Substitutions in a minibinder against a Pleurotus phosphoglycerate mutase-like protein

The target was a phosphoglycerate mutase-like protein from Pleurotus, or possibly one domain of it.

Target sequence: MVTARIYIVRHGETQENHSGIIQGQLDTELNDSGRRQADLVARALQQIPFDFAHTSDLKRAVDTAECILRHHPNVVLNKAVELREKYMGLAQGLSIAERAQLPSAEYNHSIEPSQEFVGRMMAWWKREIVGGIGALPPRSAPYNILVVSHGGLIGTLVQNLLRSGEVQRGGGVGVWRLLNTAVTTIDFPDACEPILVKYGDISHLLAQSVEVVQDNADVNET

Starting binder sequence: SEFLEKVLSLDLEIEEIMKKLKAYVKKSPNREELIEEFGQYLMGNYELFDAWIDVIRELEEEDANS

Computed backbone of the complex, before any changes:
């Protein structure tokens, strides 16, 4: 019924996330909270029989992915530059308030053009996810694919897939917020277009009774 | 924040979204916290994020003229 399931995870918290600092492609590290979040999402995904895994090559994403794959020792982690956050030029290392003070012309000339950002992510998706699934032999159980990346990339990817009709929005799914380690799920059914079934799920971050909450909560919907 | 999520769900043009967010922030005693909060939320959509940066500049200009 489902050929593949894609689990897209935003990296754990960094000190820059906590402090409101724009990171872009700065190679920042998880803080203590981010490592704990990564442990929680790893536990939540422990029972998923992952077949393939992809990550941004930036440390915060790699470290989150490696934490998740601790429970999946036979899965090779593929690092992809295409999954990096947008290069934010002169804004990297600035607070949002400091970014607001940059002259627009200087900022605009320093960042990755949006066409290039969207281009590399959509080419990666087409090649590695859509093309990759199409090349797999038929099997009764779905293939499970882990993707670890960044808030801006994941948000932009999902919006582009929905706008183009390549992915259909599942009933009741909102697409507004991605907390650190939030999980977004896309199903690839055998006979129809892919479906966004969860966006930004943070059930694993709820402190009490993680197993119970995982069955019942889509916090982003509220 | 609940207000931001509600506004985004209304399928409004970017300009209308920014008008509503700006008005909400101007009425708030926690203006600077909301500015930061909204900026962090909107980073998942760079088009909205850039528009929010422009609103922050407008607010700063208004403060400088008062």
């Amino acid at each position: 019924m489902v050929t593949a399931r894609i689990y897209i995870v935003r990296h754990g918290e960094t000190q820059e996330n906590h402090s409101g600092i724009i990171q872009g492609q700065l190679d920042t590290e998880l803080n203590d909270s981010g490592r704990r979040q990564a442990d929680l999402v790893a536990r939540a995904l422990q029972q998923i029989p992952f077949d393939f895994a992809h990550t941004s090559d930036l440390k915060r994403a790699v470290d989150t992915a490696e934490c998740i794959l601790r429970h999946h020792p036979n899965v090779v982690l593929n690092k992809a530059v295409e999954l990096r956050e947008k290069y934010m030029g002169l804004a990297q290392g600035l607070s949002i308030a400091e970014r607001a003070q940059l002259p627009s012309a200087e900022y605009n000339h320093s960042i990755e053009p949006s066409q290039e950002f969207v281009g590399r992510m959509m080419a990666w998706w087409k090649r590695e996810i859509v093309g990759g699934i199409g090349a797999l032999p038929p099997r009764s159980a779905p293939y499970n694919i882990l993707v670890v990346s960044h808030g801006g990339l994941i948000g932009t990817l999902v919006q582009n897939l929905l706008r183009s009709g390549e992915v259909q929005r599942g009933g009741g799914v909102g697409v507004w917020r991605l907390l650190n380690t939030a999980v977004t799920t896309i199903d690839f059914p055998d006979a129809c277009e892919p479906i966004l079934v969860k966006y930004g799920d943070i059930s694993h971050l709820l402190a009490q009774s993680v197993e119970v909450v995982q069955d019942n909560a889509d916090v982003n919907e509220t | 924040s609940e207000f931001l999520e509600k506004v985004l769900s209304l399928d409004l043009e970017i300009e209308e979204i920014m008008k509503k967010l700006k008005a909400y922030v101007k009425k708030s005693p926690n203006r600077e916290e909301l500015i930061e909060e909204f900026g962090q939320y909107l980073m998942g959509n760079y088009e909205l994020f850039d528009a929010w940066i422009d609103v922050i500049r407008e607010l700063e200009e208004e403060d400088a003229n008062s």

All structures and outcomes described here were computed, and none was tested by experiment.

1. The first candidate changed G to Q at position 44, in binder helix 3, and was predicted to bind better. Glycine had only grazed target G151, G152, G155 and T156. Glutamine lay against target G151 and L178 and hydrogen bonded to the L178 backbone, suggesting that it filled unused space and supplied a polar anchor. This candidate became the running best.

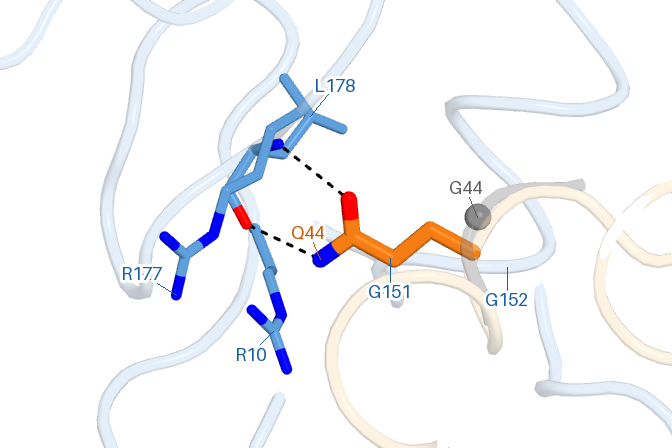
G to Q at position 44 is shown near target G151 and L178, with the old side chain gray, the new one orange and target residues blue. Each close-up shows one of several predicted models, with close polar atoms joined by dashes; the text follows the consensus of the predictions, so the two can differ.

2. With E to D at position 5, in helix 1, and Q to L at position 44, the modelled interface deteriorated. Aspartate kept the salt bridge to target R177. Leucine still touched target G151 and L178, but its hydrocarbon side chain could not hydrogen bond to the backbone. That loss was the likelier cause, although the substitutions were made together. Neither was kept.

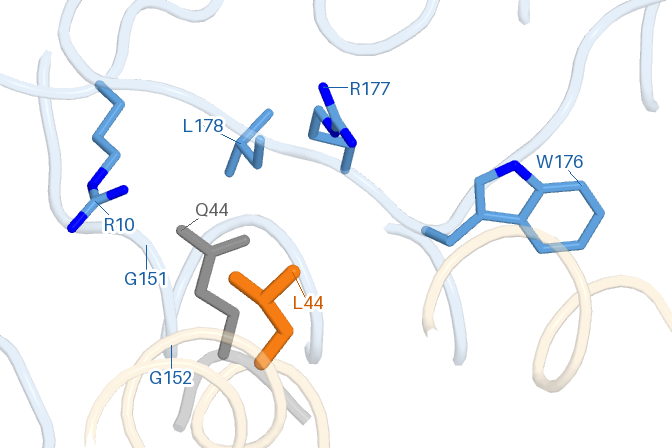
Q to L at position 44 is shown with target G151, R177 and L178.

3. Combining G to V at position 39 with Y to E at position 41, both in helix 3, brought a large predicted loss. Valine pressed against target I96, which glycine had scarcely reached, while glutamate gave up most of tyrosine's contact with target R177. The binder shifted, gaining contacts with target Y107 but losing others, including the salt bridge from its E5 to target R177. Either added bulk or the new negative charge might have displaced it, and both were discarded.

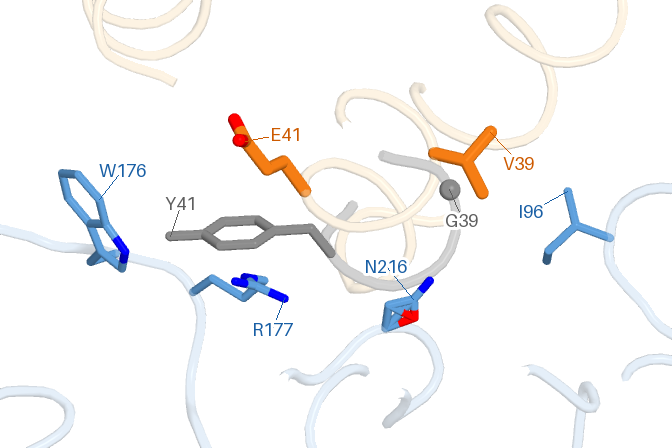
G to V at position 39 and Y to E at position 41 are shown with target I96 and R177.

4. E to D at position 36, in helix 3, and E to Q at position 60, in helix 4, left predicted binding about the same. The shorter aspartate drew back from target I96, while residue 60 exchanged a hydrogen bond to target Q101 for one to the backbone of target A97. The running best stood.

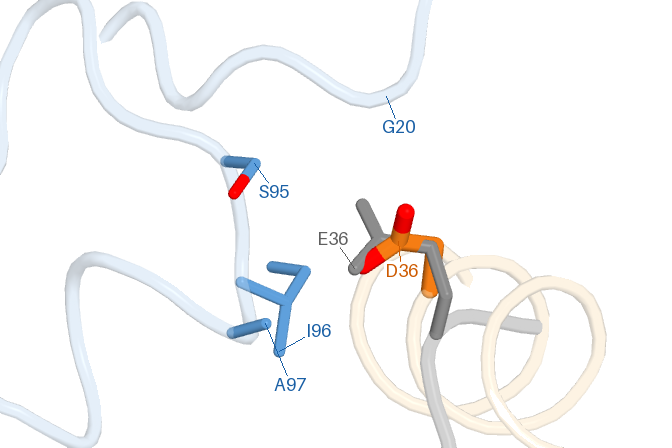
E to D at position 36 is shown with target S95, I96 and A97.

5. Made alone, E to Q at position 60 produced no appreciable predicted change and was set aside. This time glutamine merely brushed target A97, A100 and Q101, so glutamate's hydrogen bond to Q101 appeared dispensable.

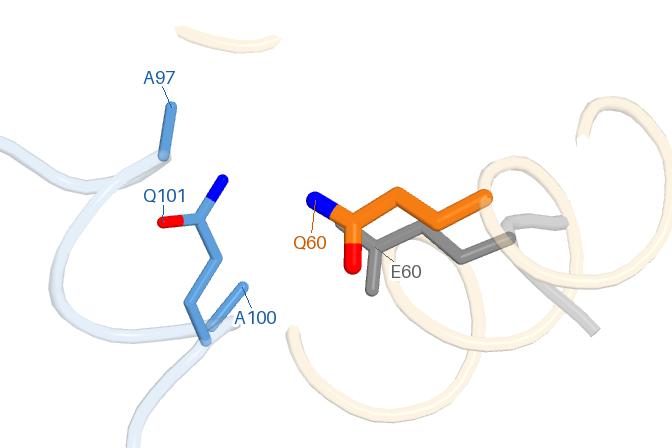
E to Q at position 60 is shown with target A97, A100 and Q101.

6. A candidate carrying L to Y at position 8, in helix 1, and I to L at position 56, in helix 4, was predicted to bind more weakly. Tyrosine made fuller contact with target W176, and residue 56 stayed against target A100, but binder E5 lost its salt bridge to target R177. The larger ring may have disturbed that nearby pairing, although an effect of the leucine could not be excluded. The pair was dropped.

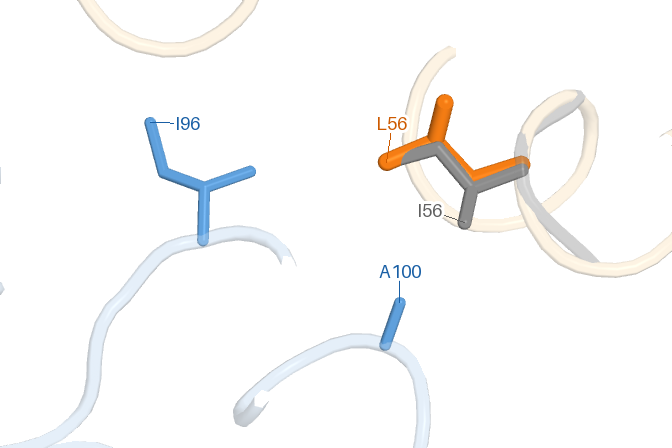
I to L at position 56 is shown with target I96 and A100.

7. Q to K at position 44 and Y to I at position 46 were together predicted to weaken binding greatly. In the running best, Q44 bonded to the backbone of target L178, while Y46, in helix 4, hydrogen bonded to target E85 and rested against target K86, F117 and G152. The candidate could not be placed reliably, so its new contacts were unknown. Removing two neighbouring anchors was a plausible explanation, and neither substitution was retained.

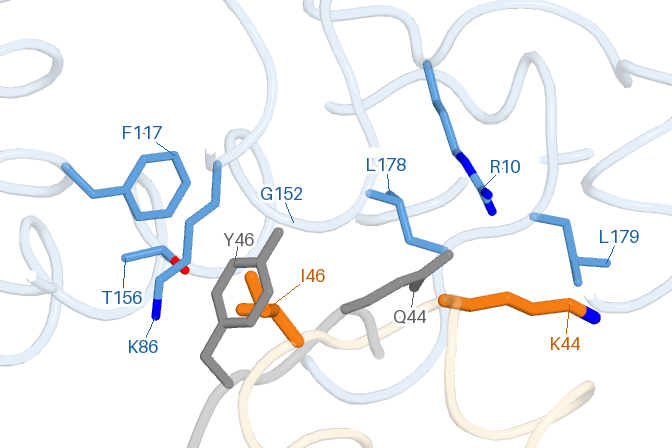
Q to K at position 44 and Y to I at position 46 are shown with target K86, F117, G152 and L178.

8. When E to D at position 5 was paired with Q to M at position 40, in helix 3, the modelled interface improved. Aspartate kept the salt bridge to target R177 and added packing against it. Whereas glutamine had lain against target G20 alone, methionine also reached target I21 and I96, a nonpolar patch likely to suit its flexible, hydrophobic side chain. Nearby, binder M43 met target I22, and binder E36 bonded to the backbone of target A97. Both substitutions entered the running best.

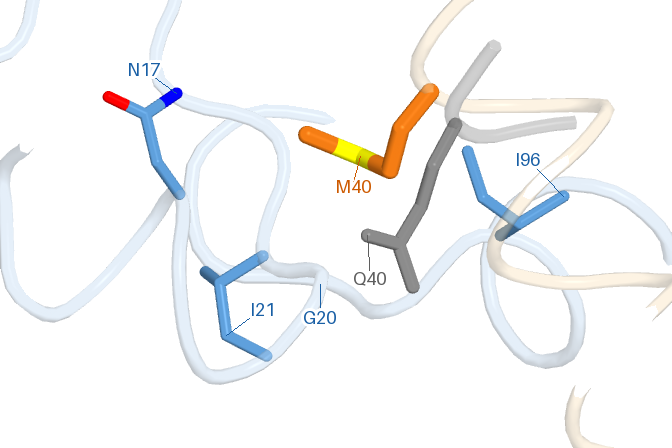
Q to M at position 40 is shown with target G20, I21 and I96.

9. I to V at position 56, together with E to Q at position 60, gave a predicted gain. The smaller valine remained against target A100, and glutamine hydrogen bonded to the backbone of target A97. Binder I35, E36 and F49 gained packing against target I96, S95 and M88, respectively, although binder R57 lost hydrogen bonds to target L102 and S104. Since glutamine alone had been neutral in an earlier background, valine may have helped the helices settle more snugly. Both were carried forward.

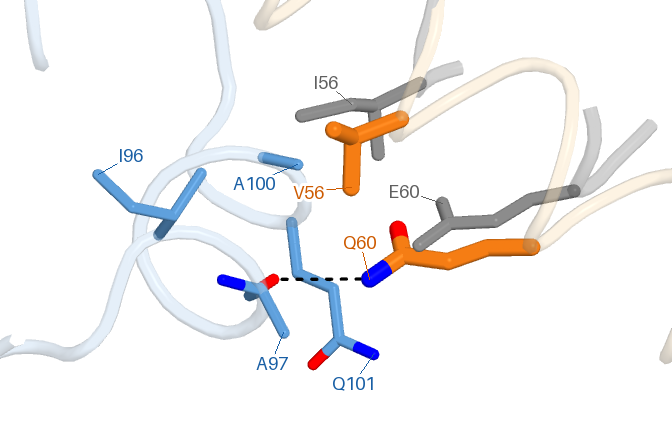
I to V at position 56 and E to Q at position 60 are shown with target A97, A100 and Q101.

10. Changing D to E at position 5 restored the starting residue and was predicted to bind about equally well. Glutamate maintained the salt bridge to target R177 and also touched target W176. Either acid therefore seemed adequate, which pointed to methionine as the source of the gain in candidate 8 and to leucine as the source of the loss in candidate 2. The running best kept D5.

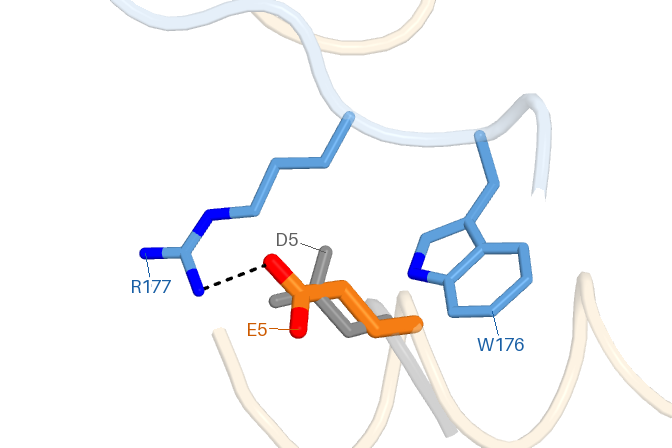
D to E at position 5 is shown with target W176 and R177.

11. After E to R at position 36 and Q to L at position 60, predicted binding held steady. Arginine gave up glutamate's hydrogen bonds to the backbone of target I96 and A97, and leucine replaced its predecessor's bond with packing against target A97 and Q101. Binder Y46 regained a hydrogen bond to target E85. The lost bonds were apparently minor or compensated, and the running best was unchanged.

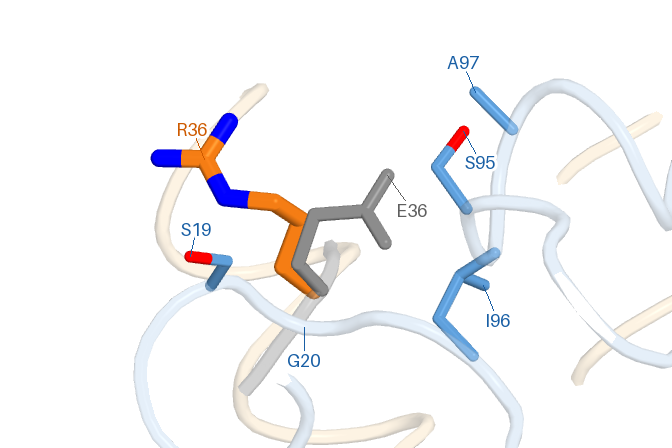
E to R at position 36 is shown with target S19, S95, I96 and A97.

12. Y to R at position 41, with Q to E at position 60, yielded neither a clear predicted gain nor a loss. Arginine lost tyrosine's contact with target L179 but stayed against target R177 despite their like charges. Glutamate lost the bond to target A97, while binder Y46 and R57 recovered bonds to target E85 and L102, respectively. An aromatic ring at position 41 thus seemed unnecessary, but neither substitution was adopted.

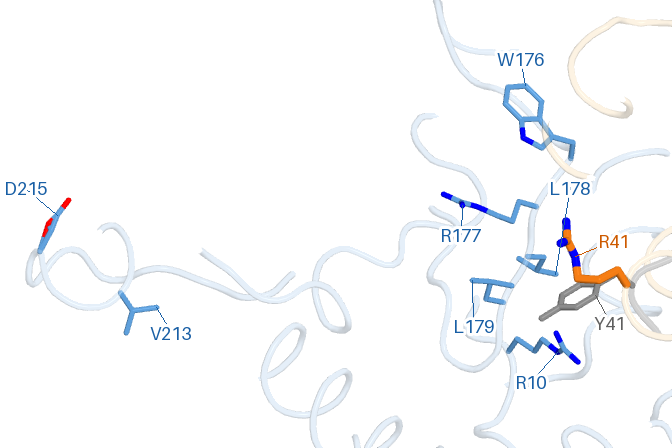
Y to R at position 41 is shown with target R177, L179 and D215.

13. The substitution of S to E at position 9, in helix 1, made little difference to predicted binding and was not kept. Both side chains lay against target W176, and the added charge found no steady salt-bridge partner.

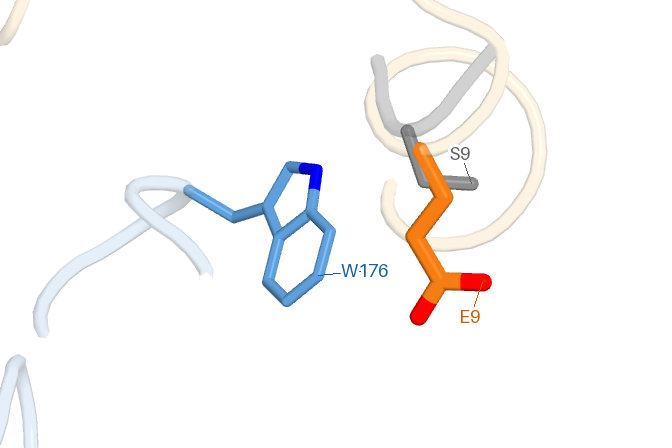
S to E at position 9 is shown with target W176.

14. E to R at position 2, early in helix 1, left the modelled interface about as good as before. Neither residue touched the target consistently, which probably explained the tolerance of a reversed charge. The running best retained E2.

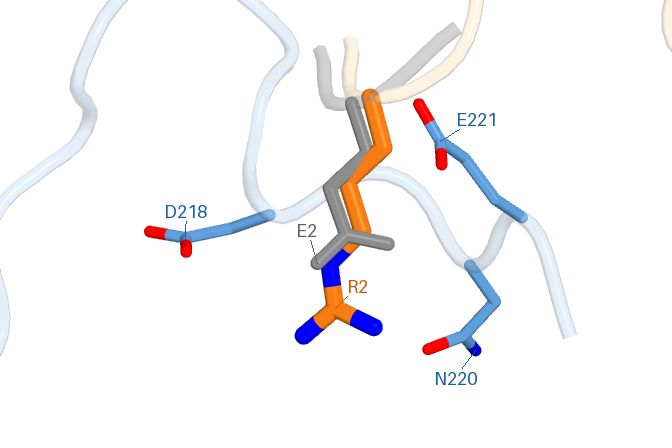
E to R at position 2 is shown with target D218, N220 and E221.

15. E to H at position 2 was predicted to be essentially neutral. Like glutamate, histidine made no lasting contact with the target, as expected of a position outside the interface, and it was not carried forward.

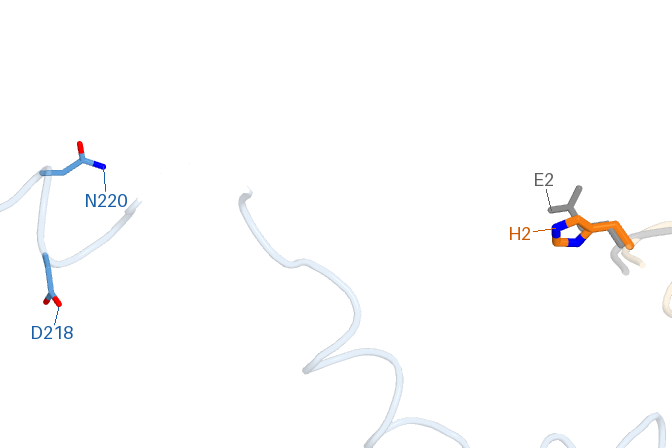
E to H at position 2 is shown with target D218 and N220.

The best design overall was candidate 9, which differed from the start by D5, M40, Q44, V56 and Q60. It was predicted to bind far better than the starting binder, and its interface was modelled with confidence.

Final binder sequence: SEFLDKVLSLDLEIEEIMKKLKAYVKKSPNREELIEEFGMYLMQNYELFDAWIDVVRELQEEDANS

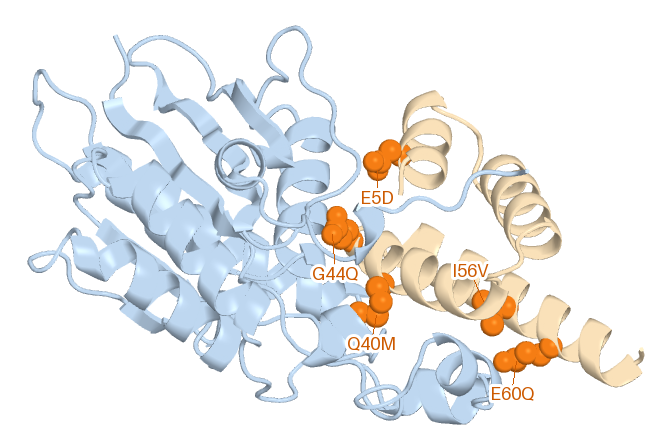
The whole final complex is shown with the target pale blue, the binder pale orange and the side chains that differ from the start as orange spheres.

The predictions favored an interface carried mainly by binder helices 3 and 4. The clearest preference was for glutamine at position 44, which could both pack beside target G151 and hydrogen bond to the backbone of target L178. Less direct evidence favored methionine at position 40, against target I21 and I96, and the compact valine at position 56, opposite target A100. Binder Y46 set an aromatic ring against target K86, M88 and F117, although it was never varied alone. Binder I35, M43, F49 and I53 supplied further hydrophobic contacts whose importance went untested. From helix 1, either acid at position 5 could pair with target R177.

Binder positions 2, 9, 36 and 60 tolerated the substitutions tried. The predictions disfavored glycine and probably leucine at position 44, along with three combinations whose members were not separated: K44 with I46, V39 with E41, and Y8 with L56. Overall, they favored extending nonpolar contact around target I96 while preserving the backbone hydrogen bond to target L178 and the salt bridge to target R177.